Biochemist: The target is excisionase from Comamonadaceae: MKSQSLPTPTPKATPEPPSDAADYRWVLLAEHCRRTGETSQMVHTRRKRGIWLDGKHTKLASKKRLYVNIEEYNRWVESQKH

The starting nanobody, numbered sequentially along its chain, is: QVQLQESGGGLVQAGGSLRLSCAASGRTSSQVYMGWFRQAPGKEREFVTAINVRDGYTNYADSVKGRFTISRDNAKNTAYLQMNSLKPEDTAVYYCAGGFIDGDDDSGLKQYWGQGTQVTVSS

Computed backbone of the complex, before any changes:
């Protein structure tokens, strides 16, 4: 005998885009540093100076887990060329 | 301790304007930036704009450039968001955000959020 049926909350599942459209990804700070050659201190210094903004370039998703937005990093790099 | 007091939301017709305010109180000498994010139903919270407290540099999301203007009154520790030429897609809960130096760890920054204010733009 199965347990009682719950009123089904219908999740509003939007299909995720295919993986080849993943330029909007967030990556852990350590992975960002590995990929780019930056140190974590360079990223934190930008945050402390307000050059990078939490919620735009970085996101603190839980304790000790800082993520970097790949698209915003690339956009920021392009803005530095001049 | 930092508190962000928001005001200024409401209902407005497309093409109209609203002005949001966000006043910071508490440990304001460590403030680095103030700004706004917004969240429409069923969507992720997204960046709208921010102003750097030290040099006044402003950032805008592409979707609001030319229509929204952020400014700050240093004496009142208050940021203002003038929203012009509003569109139905601007409908969202707008959250004030502030970044503050927190000297306890290597990251050194903490972001605080206001309670949010509803902006509704009818067509």
């Amino acid at each position: 005998m199965k347990s009682q049926s719950l009123p089904t909350p219908t999740p509003k599942a939007t299909p995720e885009p295919p993986s080849d459209a993943a330029d909007y990804r967030w990556v852990l700070l350590a992975e960002h540093c590995r990929r780019t050659g930056e140190t974590s201190q360079m990223v934190h210094t930008r945050r402390k100076r307000g050059i990078w903004l939490d919620g735009k370039h970085t996101k603190l998703a839980s304790k000790k887990r800082l993520y970097v937005n790949i698209e915003e990093y690339n956009r920021w790099v392009e803005s530095q060329k001049h | 301790q930092v508190q962000l007091q928001e005001s200024g939301g409401g209902l407005v017709q497309a093409g109209g304007s609203l002005r949001l305010s966000c006043a910071a109180s508490g440990r304001t000498s460590s403030q680095v930036y103030m700004g706004w994010f917004r969240q429409a139903p069923g969507k992720e919270r997204e960046f709208v704009t921010a102003i750097n407290v030290r040099d006044g540099y402003t950032n805008y999301a592409d979707s609001v450039k030319g229509r929204f203007t952020i400014s700050r009154d240093n004496a009142k520790n208050t940021a203002y968001l003038q929203m012009n030429s509003l569109k139905p897609e601007d409908t969202a809960v707008y959250y004030c955000a502030g970044g503050f130096i927190d000297g306890d760890d290597d990251s050194g920054l903490k972001q605080y959020w206001g309670q949010g204010t509803q902006v509704t733009v009818s067509s």

Structural biologist: Every structure and change in binding here is a prediction, not a measurement.

Biochemist: Compared with the starting design, does V32Y improve predicted binding?

Structural biologist: No, predicted binding declines sharply. V32, in CDR1, rests against target K48 and R49, and with tyrosine no reliable pose emerges. The ring is probably too large to fit against the end of that helix.

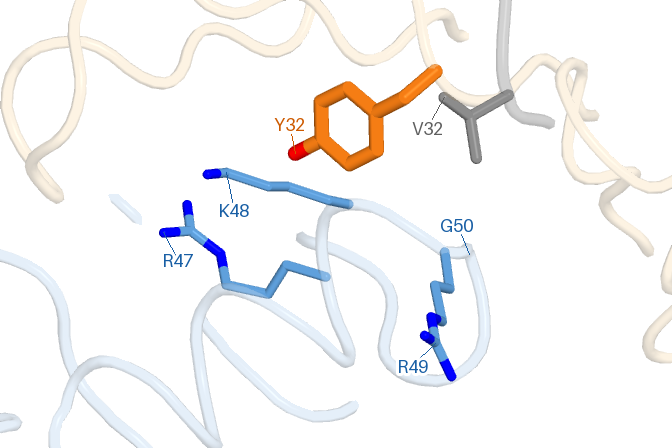
V32Y beside target R47, K48, R49 and G50, with the old side chain gray, the new one orange and target residues blue. Dashes in these pictures mark polar contacts in a single prediction; a bond that most other predictions lack is treated as absent in the text.

Biochemist: What does D105T do to computed affinity?

Structural biologist: It raises the computed affinity. In CDR3, aspartate only grazes target K48, whereas threonine settles against target L60 and K63. Its methyl group may suit the leucine and the lysine's hydrocarbon stem. This variant becomes the parent, the design that further substitutions build on.

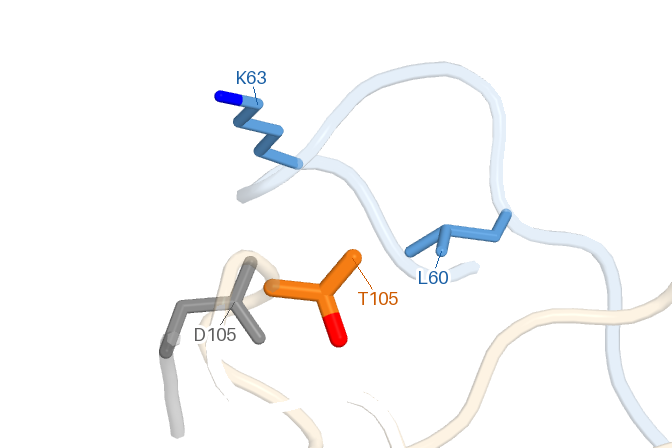
D105T with target L60 and K63, the old binder laid onto the new pose.

Biochemist: If A50K were made, would modelled binding suffer?

Structural biologist: Yes, it is predicted to suffer badly. A50, in CDR2, lies against target L53, and the lysine variant has no dependable pose. A long, charged side chain likely fits poorly into that close, nonpolar contact.

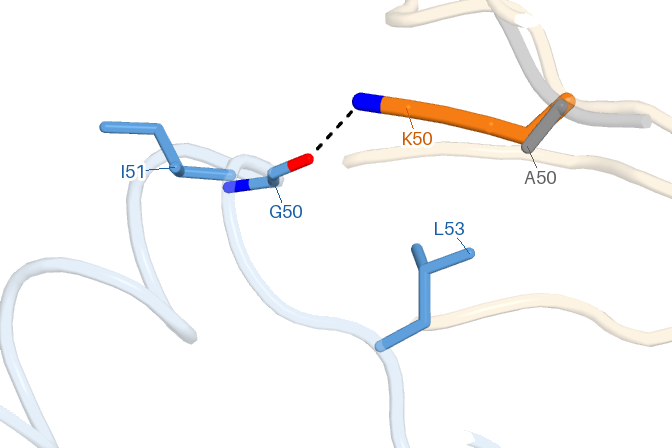
A50K near target G50, I51 and L53.

Biochemist: Is G108T expected to improve binding?

Structural biologist: No, it makes predicted binding much worse. This CDR3 glycine brushes target K48, while threonine keeps no stable contact. So small a contact hardly explains the loss; the loop may need glycine's flexibility or compactness.

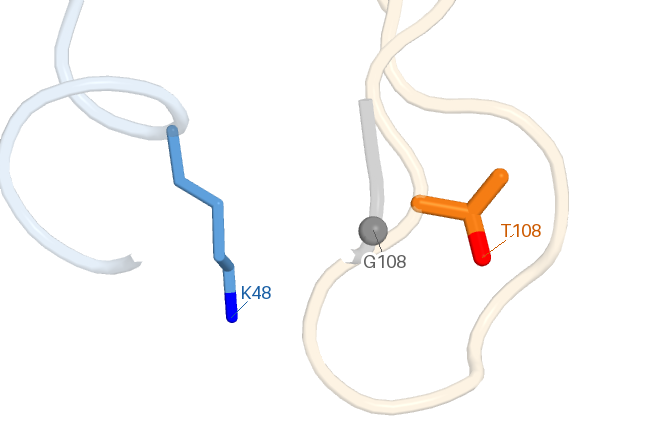
G108T with target K48.

Biochemist: Is the G108S variant predicted to be a stronger binder?

Structural biologist: No, it is modelled as weaker. Serine also loses the light touch on target K48. Binder D106 gains a contact with target H44 and a salt bridge to K48, but these apparently cannot make up for replacing glycine.

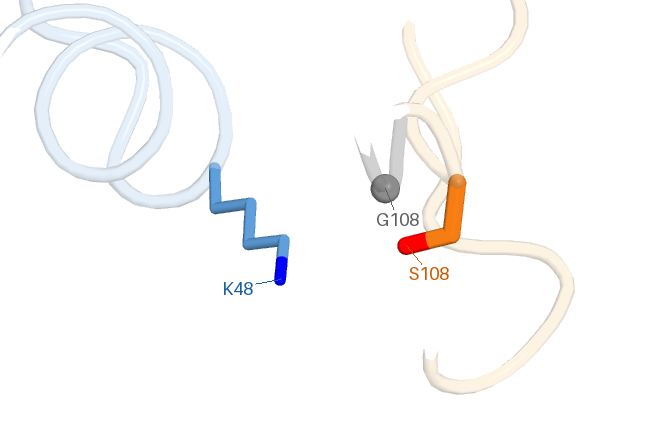
G108S with target K48.

Biochemist: Would you label G108D a predicted gain, loss or neutral?

Structural biologist: A predicted loss. Aspartate finds no lasting partner, despite the positive target K48 nearby. All three replacements fall short of glycine, and branched threonine fares worst, which suggests a constraint on loop shape.

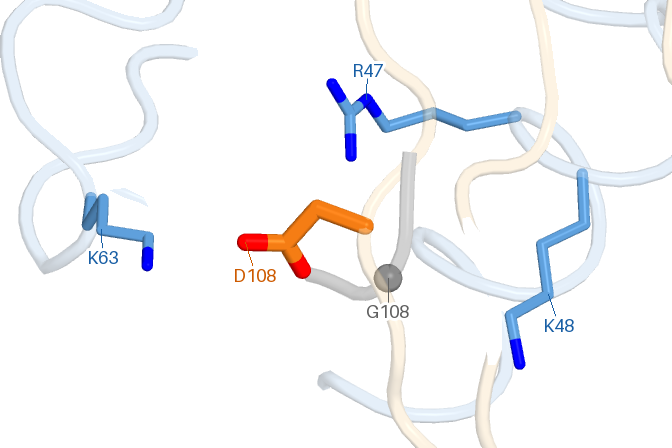
G108D near target R47, K48 and K63.

Biochemist: Compared with the parent, does G103Y/T105D improve computed binding?

Structural biologist: No, computed binding is on a par. Neither glycine nor tyrosine at CDR3 position 103 holds a target contact, and restoring D105 gives up target L60 and K63. The contacts don't explain the tie. Tyrosine might compensate indirectly, but it is never tried alone. The parent keeps G103 and T105.

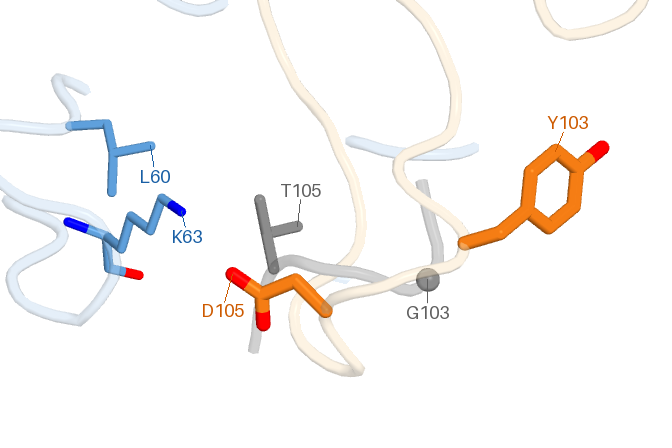
G103Y/T105D with target L60 and K63.

Biochemist: What does L109P do to predicted affinity?

Structural biologist: It lowers predicted affinity greatly. L109, in CDR3, leans on target R47, and with proline the complex has no convincing arrangement. Proline shortens the side chain's reach and restricts the backbone, either of which could be responsible.

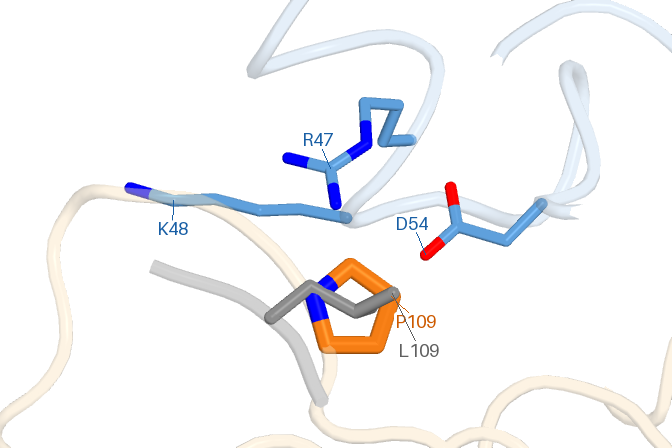
L109P near target R47, K48 and D54.

Biochemist: Would modelled binding suffer with S107A?

Structural biologist: No, it is expected to hold steady. This CDR3 serine contacts target H44 and hydrogen-bonds to R47. Alanine only skims those two and K48, while binder L109 picks up target K48. The hydrogen bond seems dispensable, or the new packing offsets it. The parent retains serine.

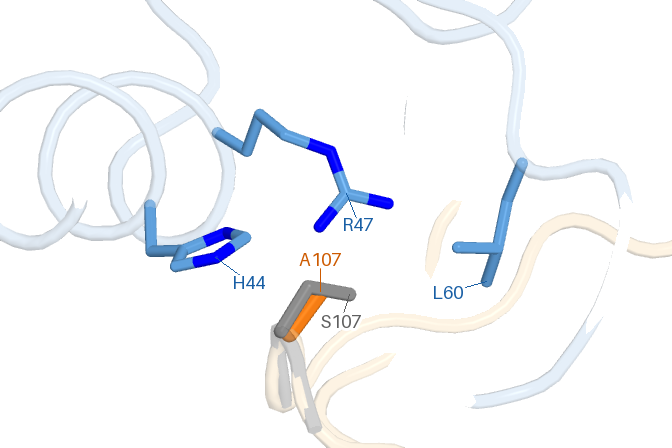
S107A near target H44, R47 and L60.

Biochemist: Does N59I/Q111R improve predicted binding?

Structural biologist: No, predicted binding gets far worse. In the parent, N59 of CDR2 lightly touches target L53 and K56, and Q111 of CDR3 sits against target D54 and hydrogen-bonds to its backbone. The variant cannot be placed reliably. Disturbing the D54 contact is a plausible cause, but neither substitution can be blamed separately.

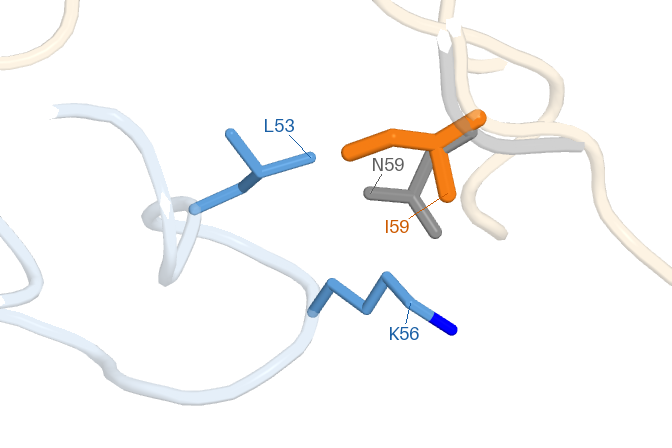
N59I with target L53 and K56, the variant laid onto the parent's pose.

Biochemist: Is Y33T modelled as a stronger binder?

Structural biologist: No, it is predicted to be much weaker. Y33, in CDR1, presses against target L53 and hydrogen-bonds to the backbone of D54. Threonine contacts target G50 and L53 but lacks that bond, presumably being too short. Binder V32 also loses its contact with target R49.

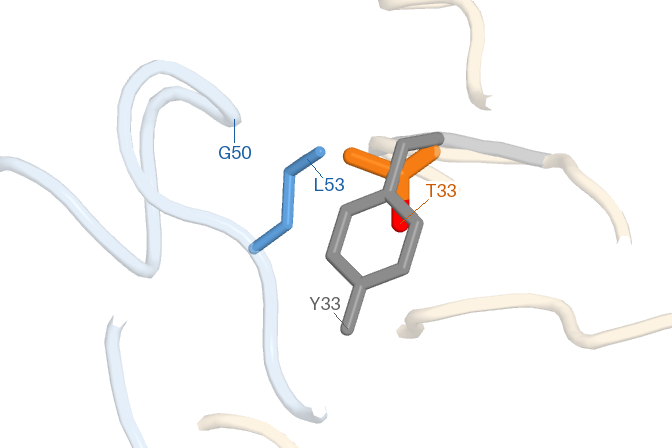
Y33T with target G50 and L53, the old binder laid onto the new pose.

Biochemist: Is Y33F a gain, a loss or neutral for computed binding?

Structural biologist: A large computed loss. Phenylalanine keeps the ring that lies on target L53, yet yields no trustworthy pose. Since only the hydroxyl is removed, this and the threonine result point to the hydrogen bond with the target's D54 backbone as an anchor.

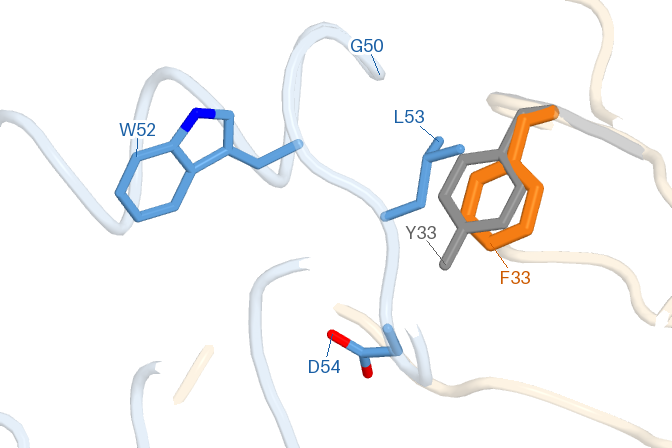
Y33F near target G50, W52, L53 and D54, the variant laid onto the parent's pose.

Biochemist: Against the parent, does A50F improve predicted binding?

Structural biologist: No, predicted binding falls steeply. Alanine's contact with target L53 gives way to an uncertain pose. A hydrophobic ring fails here just as lysine does, so size is the likelier problem than charge alone.

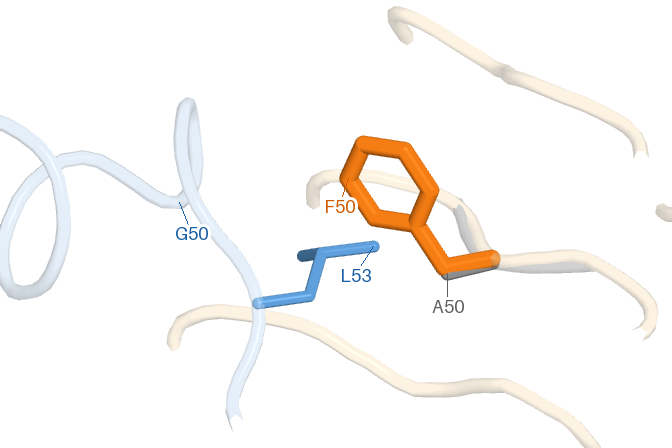
A50F with target G50 and L53, the variant laid onto the parent's pose.

Biochemist: What does L109M do to expected affinity?

Structural biologist: It lowers the expected affinity. Methionine keeps leucine's contact with target R47 and adds K48, so the contacts don't account for the decline. Its more flexible chain may cost more to hold in place.

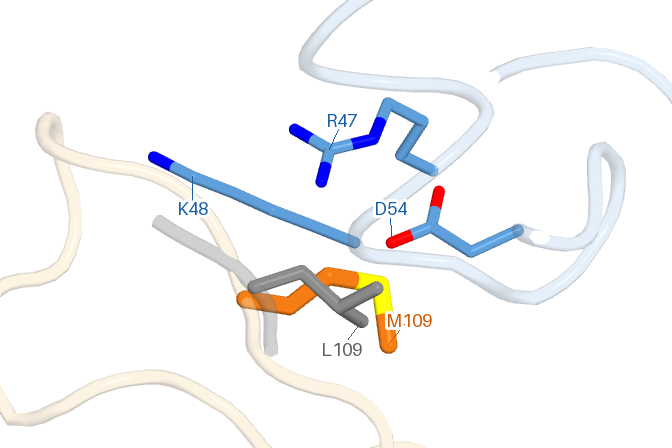
L109M near target R47, K48 and D54.

Biochemist: If Y57M/L109F were made, would modelled binding suffer?

Structural biologist: No, modelled binding actually improves. Position 57, in CDR2, has no consistent target contact before or after. F109 spans target R47 and K48, where leucine engages only R47. The pose also shifts, and binder Y33 gains target G50. A rigid ring may cover those long side chains better than methionine does, though the two substitutions are not separated. Both pass into the new parent.

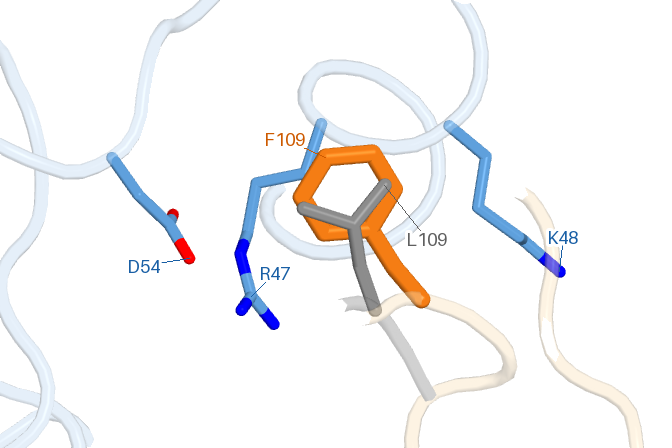
L109F near target R47, K48 and D54.

Biochemist: Does F109D improve computed binding?

Structural biologist: No, computed binding becomes much worse. Aspartate might seem a natural partner for target R47 and K48, but replacing the ring that covers them leaves no credible pose. This spot appears to reward nonpolar packing over an opposite charge.

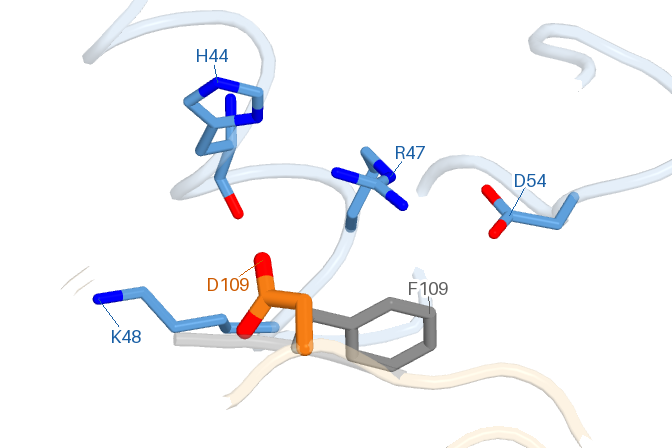
F109D near target H44, R47, K48 and D54, the variant laid onto the parent's pose.

Biochemist: Is the Q111S variant predicted to bind more strongly?

Structural biologist: Yes, it is predicted to be stronger, and it becomes the parent. Glutamine hydrogen-bonds to the backbone of target D54; serine also touches and hydrogen-bonds to that residue. The pose shifts, bringing framework F37 against target K56 and framework W113 against target G55, while binder Y33 lets go of target G50. The shorter side chain may let the target loop approach the framework.

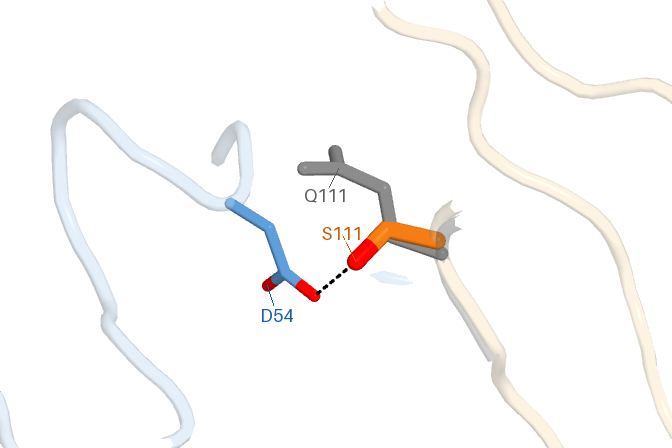
Q111S with target D54.

Biochemist: Which design comes out best overall?

Structural biologist: The one carrying Y57M/D105T/L109F/Q111S. It is predicted to bind far better than the start, and its interface is modelled with confidence. Its sequence is: QVQLQESGGGLVQAGGSLRLSCAASGRTSSQVYMGWFRQAPGKEREFVTAINVRDGMTNYADSVKGRFTISRDNAKNTAYLQMNSLKPEDTAVYYCAGGFIDGDTDSGFKSYWGQGTQVTVSS

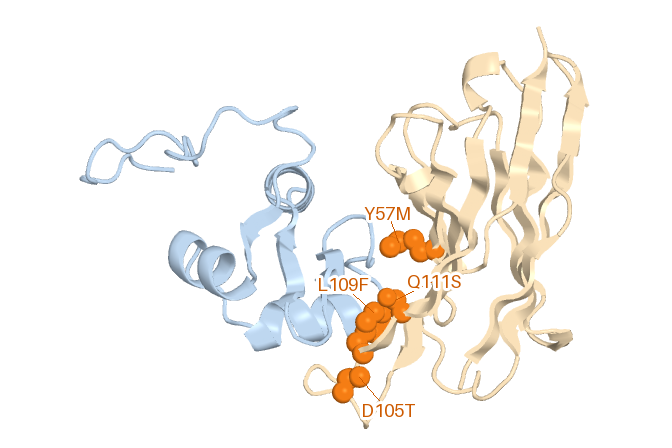
The whole final complex, with the target pale blue, the binder pale orange and side chains that differ from the start as orange spheres.

Biochemist: So what does this target want from a binder?

Structural biologist: The predictions favor covering two adjoining features. On the target helix, binder V32 and I101 meet K48, V32 also meets R49, and binder N52 hydrogen-bonds to the R49 backbone. Position 109 suits a bulky nonpolar side chain against target R47 and K48, with phenylalanine in the best design. Binder S107 reaches target H44 and R47, though alanine does about as well.

On the target loop from L53 to K56, they favor binder Y33 with its hydroxyl intact, a small residue at 50 and a short hydrogen-bonding one at 111, supported by framework F37, F47 and W113. Within CDR3, they prefer glycine at 108 and, less conclusively, threonine at 105.

They argue against bulk at 32 or 50, losing the tyrosine at 33, adding a side chain at 108, and putting proline, aspartate or, less severely, methionine at 109.